# Nanobody variants against RsfS

Target, ribosomal silencing factor RsfS from Caldisericota bacterium: MEKDYKKLVRIAARNLYNKQAENVFIYDVRNVSPFFDWVLVATGKNETHLRALLESLVEEMEKNFLSPHHIEGEEGKRWVVIDYKGFVVHIFLPEVRRYYEFDRIFEGMKKLRFVYRK

Starting nanobody: QVQLQESGGGLVQAGGSLRLSCKASGIIDRINTMTWYRQAPGKERELVALIYSNGRALTVDSVKGRFTISRDNVQNTVYLEMNNLKPEDTAVYYCNALRYNSFRNYWGQGTQVTVSS

Backbone model:
């Protein structure tokens, strides 16, 4: 089944941005992963906000006929990973994202732009 | 608590191969993501590869096509197969196990990989 994961990851990013996630980026990983085309990263301000972001994202992607293939870390709400097959979403608390220097993994990779509203 | 034991490092000629292993023991049902990092002398630690509990993975661009991360959830072991090694791959390689829920990290003591030119 061919899905337009580029379109879908942009919908996901816009949903997170519109729900006030911080530092929302999409990285092009097609050259470094046999599994994913895109990695979406975002920051939730606190555990309550991160949970709300996760719930909103899952609901939005269901409206686009895409259910999570795999979710990790959902019970702790400090770092959640949602695997949508063609892309993976990472939602972090700020201190967790800084500790792992996660964005440096993608240094030199292109970012995919998405449209968002103010 | 979780213990990580690394093995498989050593001295190898450029173009050669090594297979690193990292075995986790202890409270392993709370460990989701496992990673390999490396640190060359005078350099910052850098992530090399990351593998999720479902076996899907990411590798950094600098090792694309040469390194493969995999895991065996029955043996609680993560592997890093390193092919076509280059002198710039020389580093201490560290295994990390991450518990998403508690911000607790478990690190191995590291294994030296030295690639001679």
């Amino acid at each position: 089944m061919e899905k337009d994961y580029k379109k879908l990851v942009r919908i996901a990013a816009r949903n997170l941005y519109n729900k006030q996630a911080e530092n929302v980026f999409i990285y092009d990983v097609r050259n470094v992963s046999p599994f994913f085309d895109w990695v979406l990263v975002a920051t939730g301000k606190n555990e309550t906000h991160l949970r709300a972001l996760l719930e909103s994202l899952v609901e939005e992607m269901e409206k686009n006929f895409l259910s999570p293939h795999h979710i990790e870390g959902e019970e702790g709400k400090r770092w959640v990973v949602i695997d949508y097959k063609g892309f993976v979403v990472h939602i972090f608390l700020p201190e967790v994202r800084r500790y792992y220097e996660f964005d440096r993994i993608f240094e030199g990779m292109k970012k995919l732009r998405f449209v968002y509203r103010k | 608590q979780v213990q990580l034991q690394e093995s498989g490092g050593g001295l190898v000629q450029a173009g050669g191969s090594l297979r690193l292993s990292c075995k986790a023991s202890g409270i392993i049902d709370r460990i989701n993501t496992m990673t390999w990092y490396r640190q060359a002398p005078g350099k910052e630690r850098e992530l090399v590869a990351l593998i999720y509990s479902n076996g899907r993975a990411l590798t950094v661009d600098s090792v694309k096509g040469r390194f493969t991360i995999s895991r065996d959830n029955v043996q609680n072991t993560v592997y890093l197969e390193m092919n076509n090694l280059k002198p710039e791959d020389t580093a201490v390689y560290y295994c990390n196990a991450l518990r998403y829920n508690s911000f607790r990290n478990y690190w191995g003591q590291g294994t030296q990989v030295t690639v001679s030119s």

The site spans a target sheet (H70, E72, W79, V81, D83, V88, H90), neighboring loops including V32 to F36, and helical residues from V96 to F106. The nanobody's CDR2 meets the sheet and loops, CDR1 reaches E72, and CDR3 lies near W79 and the target's Y100. Numbering is sequential along each chain, not an antibody scheme.

All structures, gains, losses and ties here are computational estimates, not measurements. Changes are always in the binder, and the baseline is the best design so far.

## N32S, T33K, S102R

Given N32S, T33K and S102R, the variant is expected to bind far more weakly than the baseline. The binder's N32 and T33 both contact target E72, while its S102 only grazes target R78. An arginine there might repel R78, but the variant has no reliable placement and the changes cannot be separated.

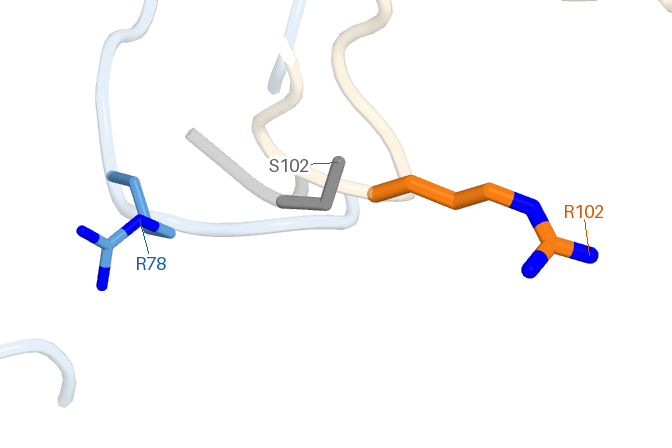
S102R near target R78, overlaid on the earlier pose, with the old side chain gray, the new orange and the target blue. Only one of the repeated predictions is pictured each time, with dashes for its possible hydrogen bonds; the text goes by what most predictions agree on, which may be fewer bonds.

## T33S, L50E, Y52F

For predicted binding, the combination of T33S, L50E and Y52F is very harmful. Phenylalanine lacks the hydroxyl with which binder Y52 hydrogen-bonds to target H90, and L50E puts a charge near the nonpolar target F102. Either could contribute, but the new contacts are uncertain.

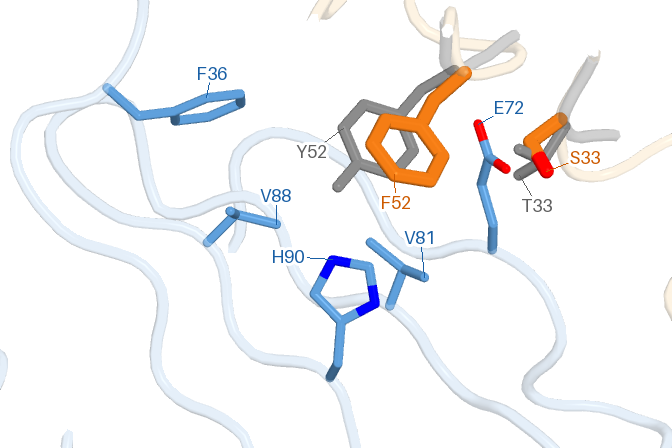
Y52F and T33S overlaid on the earlier pose, with target F36, E72, V81, V88 and H90.

## R56G

In this binder, R56G reduces predicted binding. The arginine forms a salt bridge with target D83, lies against F35, F36 and K85, and hydrogen-bonds to the backbone of F35 and K85. Glycine offers no side chain for this, which probably explains the loss and the unsettled pose.

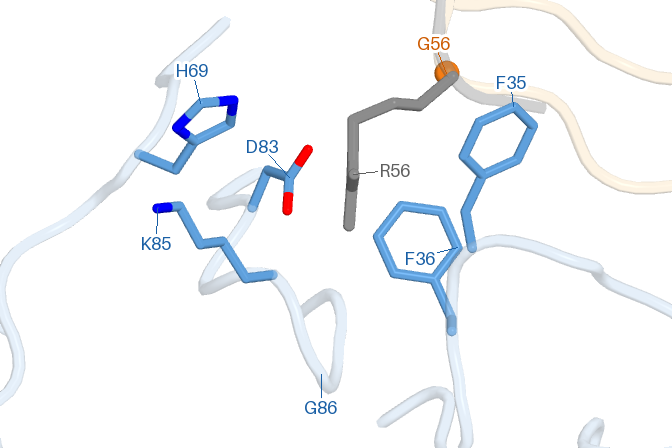
R56G overlaid on the earlier pose, with target F35, F36, D83 and K85.

## Y52N

For Y52N, the computed call is binding far weaker than the baseline's. The tyrosine rests against target F36, E72, V81, V88 and H90. Asparagine can hydrogen-bond but is probably too short and polar for this largely hydrophobic patch, and no dependable pose emerges.

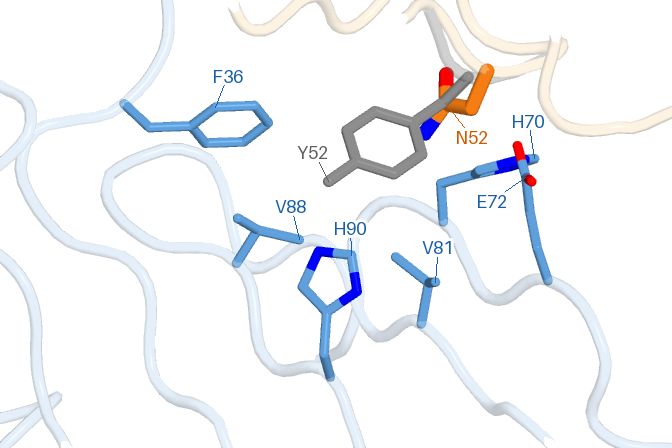
Y52N overlaid on the earlier pose, with target F36, V81, V88 and H90.

## L50Q, R56N

Against the baseline, L50Q with R56N sharply lowers predicted affinity. Asparagine cannot supply the arginine's salt bridge to target D83, and glutamine adds polarity near target F102. Both may matter, though the modelled complex is too uncertain to tell.

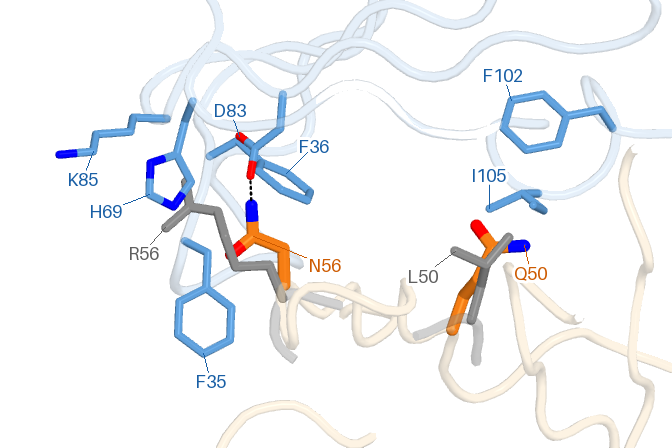
R56N and L50Q, with target F35, F36, D83, K85 and F102.

## T33P, S102I

Given T33P and S102I, the variant is expected to fall far short of the baseline. Proline removes the hydroxyl that bonds to target E72 and may distort CDR1, while isoleucine replaces a serine that hardly meets the target. Without a trustworthy pose, the cause stays open.

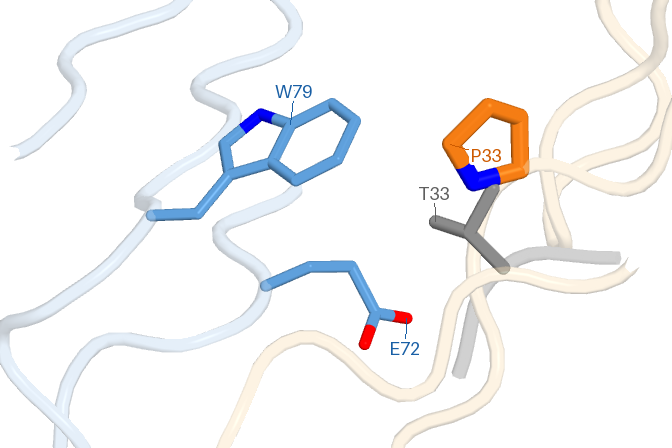
T33P with target E72 and W79.

## N105S

For predicted binding, N105S makes little difference. The asparagine lies against target Y99 and Y100, whereas serine only brushes Y99. Binder T33 also loses its hydrogen bond to target E72, and L58 its contact with target F36, so none of these looks essential. The baseline stays.

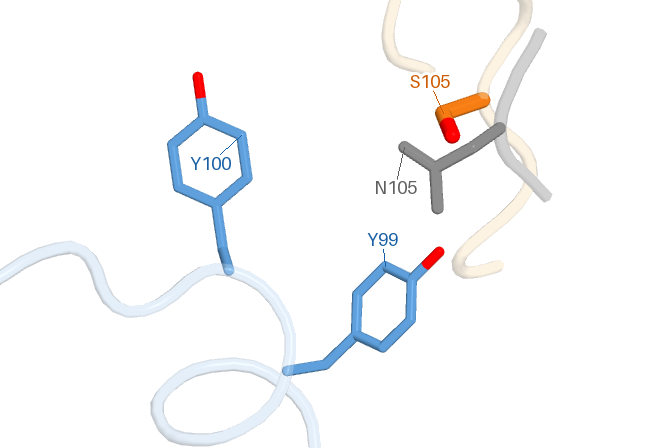
N105S with target Y99 and Y100.

## S53H

In this binder, S53H reduces predicted binding. The serine hydrogen-bonds to target H70 and E72, reaching E72 through its backbone too. A bulky imidazole plausibly crowds this close approach, although the variant's placement is unreliable.

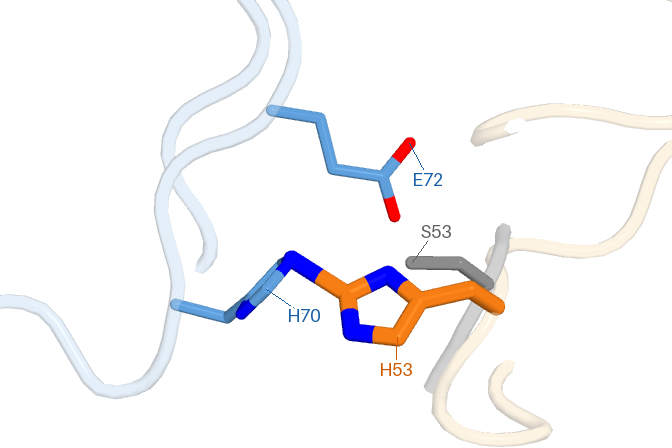
S53H with target H70 and E72.

## Y52F, T59F

For Y52F with T59F, the computed call is much weaker binding. The pair removes the hydroxyl that bonds to target H90 and the threonine that bonds to the backbone of target V32. With no credible pose and Y52F again accompanied, that hydroxyl's own value is unknown.

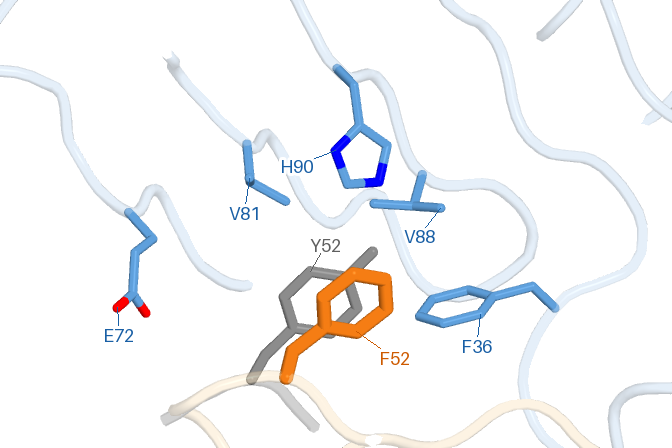
Y52F with target F36, E72, V81, V88 and H90.

## Y52G

Against the baseline, Y52G greatly lowers predicted affinity. Deleting the side chain would leave the patch around target F36, V81 and V88 uncovered and H90 without its partner. Added flexibility in CDR2 may also hurt, and the pose is unresolved.

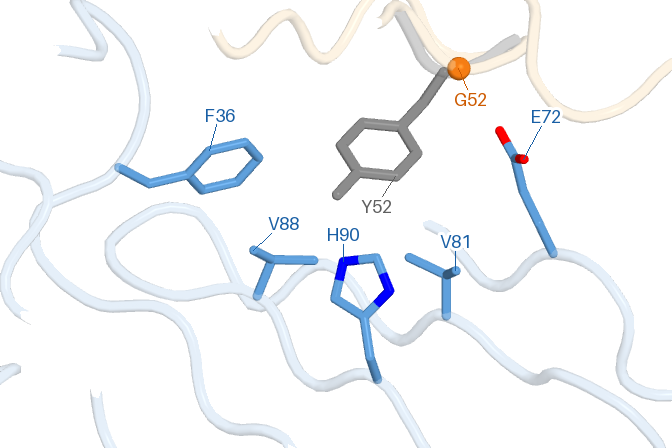
Y52G overlaid on the earlier pose, with target F36, V81, V88 and H90.

## Y52A

Given Y52A, the variant is expected to bind far less well than the baseline, and it has no firm placement. Alanine is less flexible than glycine, yet its methyl cannot span target F36, V81 and V88. This points to the missing tyrosine side chain as the problem shared with Y52G and Y52N.

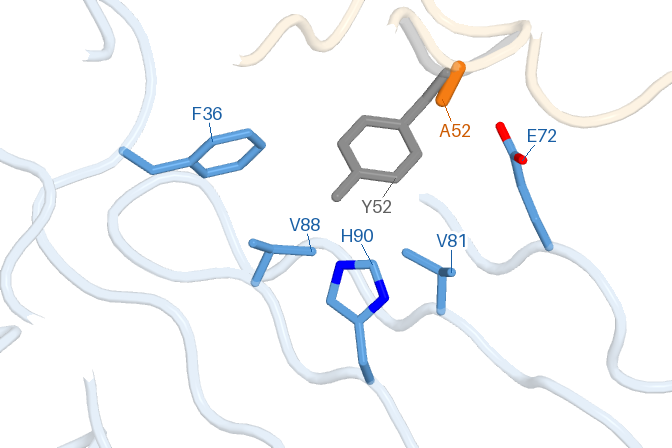
Y52A overlaid on the earlier pose, with target F36, V81, V88 and H90.

## L58Y, N101Q, S102E

For predicted binding, L58Y, N101Q and S102E together are very harmful. Tyrosine may be too large where binder L58 meets target F36 and V39, and glutamine may misplace the bond from binder N101 to the target's G76 backbone. Glutamate could in principle pair with target R78, but no reliable pose tests these ideas.

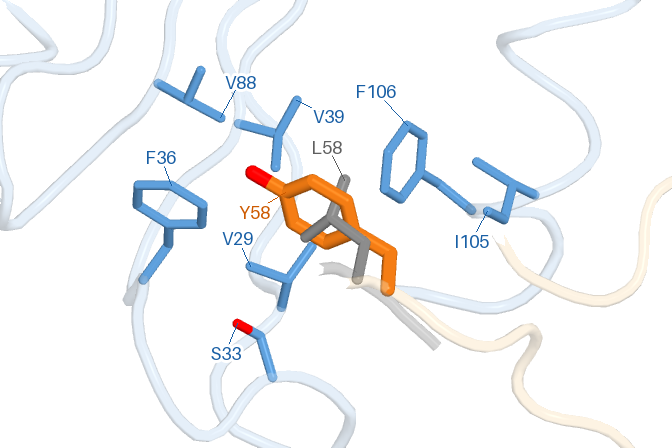
L58Y with target F36, V39, I105 and F106.

## R56S, N101D

In this binder, R56S with N101D strongly reduces predicted binding and leaves the pose in doubt. Serine gives up the salt bridge to target D83, consistent with the other replacements of R56. Aspartate lacks the amide that bonds to the target's G76 backbone and brings negative charge toward the acidic E74 and E75, which may add to the loss.

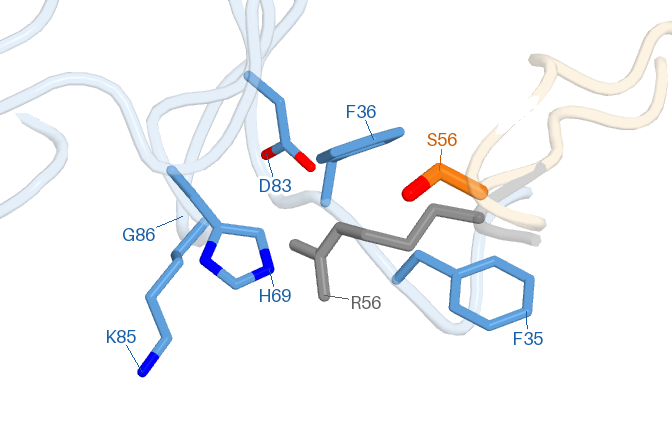
R56S with target F35, F36, D83 and K85.

## G55E, N105D

For G55E with N105D, the computed call is improved binding. Binder D105 hydrogen-bonds to target Y99 and Y100, which the asparagine only rested against, and a carboxylate is a good acceptor for tyrosine hydroxyls. E55, like the glycine, scarcely reaches target F35, and binder A57 loses its backbone bond to target S33. The contacts suggest D105 as the source of the gain, but it is not isolated. Both changes enter the baseline.

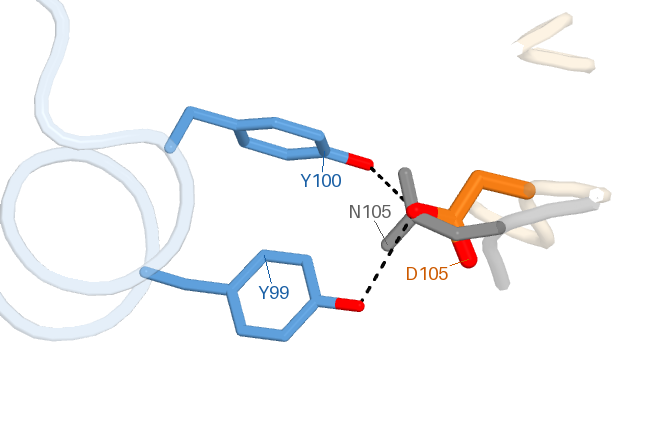
N105D with target Y99 and Y100.

## T33M, F103V, R104E

Against the new baseline, T33M, F103V and R104E together raise predicted affinity. Methionine trades the hydrogen bond to target E72 for nonpolar contact with W79. Valine keeps the phenylalanine's contacts with target R78, V96 and Y100. Binder E104 just skims target Y100, where the arginine had no lasting contact.

Elsewhere, binder A57 and T59 make backbone bonds to target S33 and V32, and L58 meets target F106, while binder Y52, D61 and K64 give up some contact. The gain may reflect a better overall fit, and all three changes carry forward.

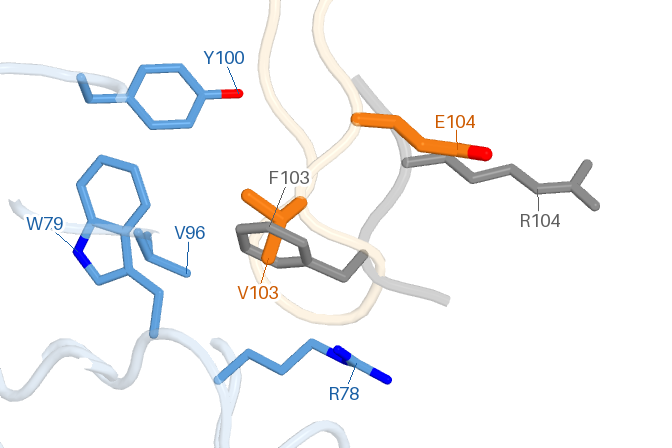
F103V and R104E with target R78, W79, V96 and Y100.

## N54T

Given N54T, the variant is expected to surpass the baseline by a wide margin. Threonine, like asparagine, lies against target H70 and hydrogen-bonds to D83, and binder Y52 gains contact with target V88. These contacts hardly explain so large a gain, though the branched side chain may steady CDR2. T54 joins the baseline.

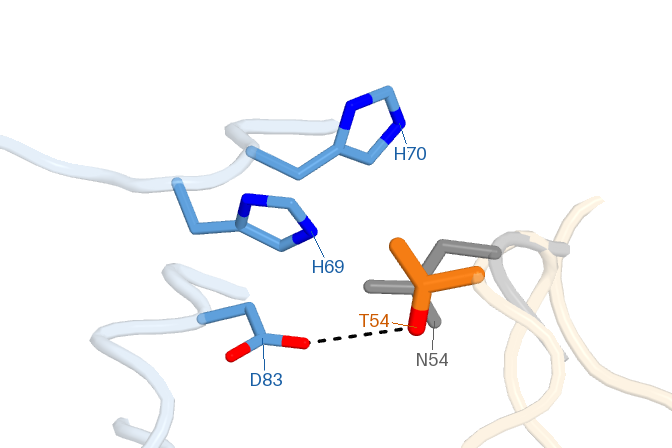
N54T with target H69, H70 and D83.

## Y100E

For predicted binding, Y100E is harmful. The binder's tyrosine covers target E72, G73, W79 and V81. Glutamate instead hydrogen-bonds to the target backbone from G73 to E75, leaving W79 and V81 and approaching the like charge of E75. Binder N32 and T54 also lose their bonds to target E72 and D83. Lost ring contact and repulsion probably outweigh the new bonds.

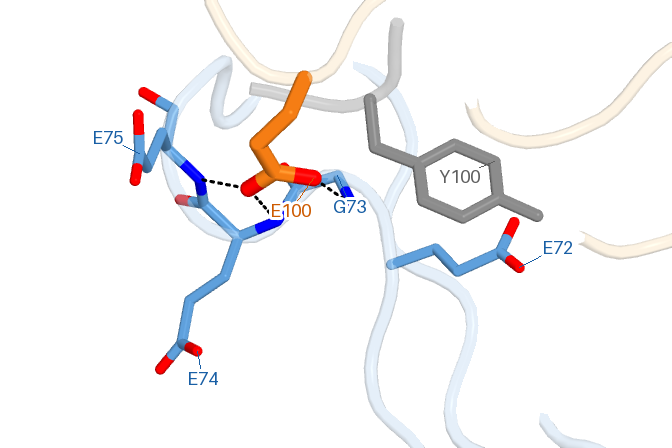
Y100E with target E72, G73, E74 and E75, the old binder overlaid on the new pose.

## Y52E, T59F, Y100H

In this binder, Y52E, T59F and Y100H together greatly reduce predicted binding. Histidine retains contact with target E72, W79 and V81. E52 only grazes target V81 and H90, and F59 loses the backbone bond to target V32. The earlier single changes at position 52 make Y52E the likeliest cause, though the others may contribute.

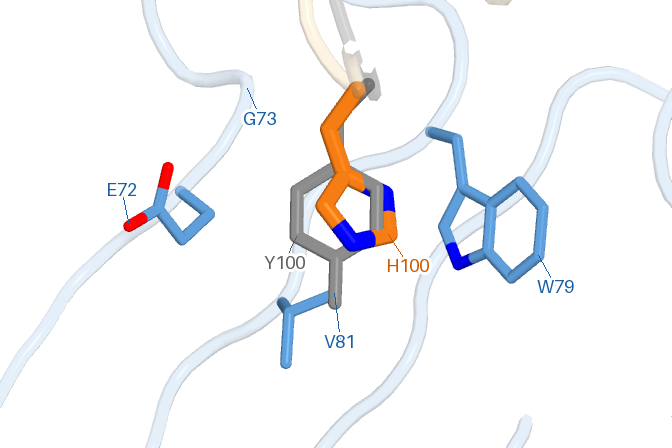
Y100H with target E72, G73, W79 and V81.

## Y100F

For Y100F, the computed call is essentially unchanged binding. Phenylalanine still covers target E72, W79 and V81, suggesting that the ring matters more than its hydroxyl. Binder T54 loses its bond to target D83 and Y52 its contact with V88, while binder N101 and V103 gain contacts with target E75 and W79. The baseline keeps its tyrosine.

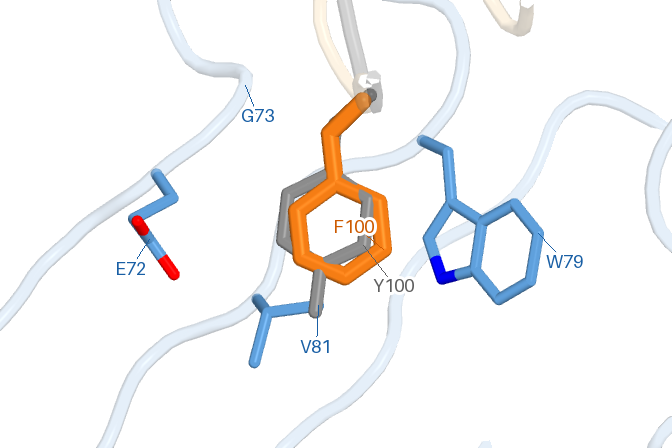
Y100F with target E72, G73, W79 and V81.

## The best design and what the target favors

The best design carries T33M, N54T, G55E, F103V, R104E and N105D. It has a confidently modelled interface and is predicted to bind far better than the start.

Final nanobody: QVQLQESGGGLVQAGGSLRLSCKASGIIDRINMMTWYRQAPGKERELVALIYSTERALTVDSVKGRFTISRDNVQNTVYLEMNNLKPEDTAVYYCNALRYNSVEDYWGQGTQVTVSS

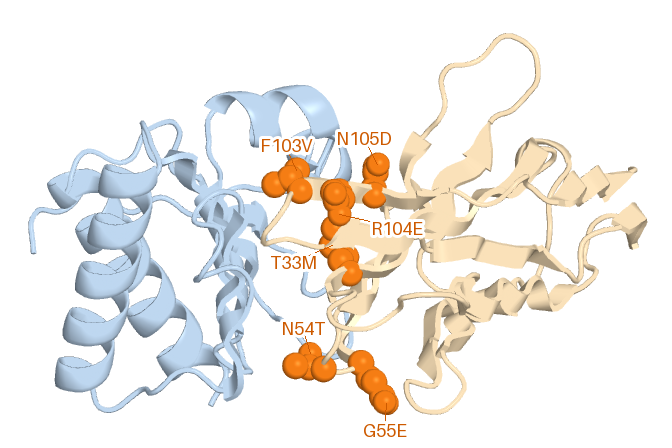
The final complex, with the target pale blue, the binder pale orange and the changed side chains as orange spheres.

The predictions favor an interface anchored by CDR2: binder Y52 over target F36, V81, V88 and H90, and the long, positive R56 beside target F35 and D83. Between them, they favor a small serine at 53 against target E72 and threonine at 54 against target H70.

In CDR3, they favor an aromatic ring at binder position 100, either tyrosine or phenylalanine, over target W79 and V81. Binder M33 against target W79, V103 against V96 and D105 bonded to target Y100 also fit, though each arrives with other changes.

The predictions argue against small or polar replacements for Y52, removing R56, bulk at 53, and an acid at binder position 100 beside the target's acidic loop.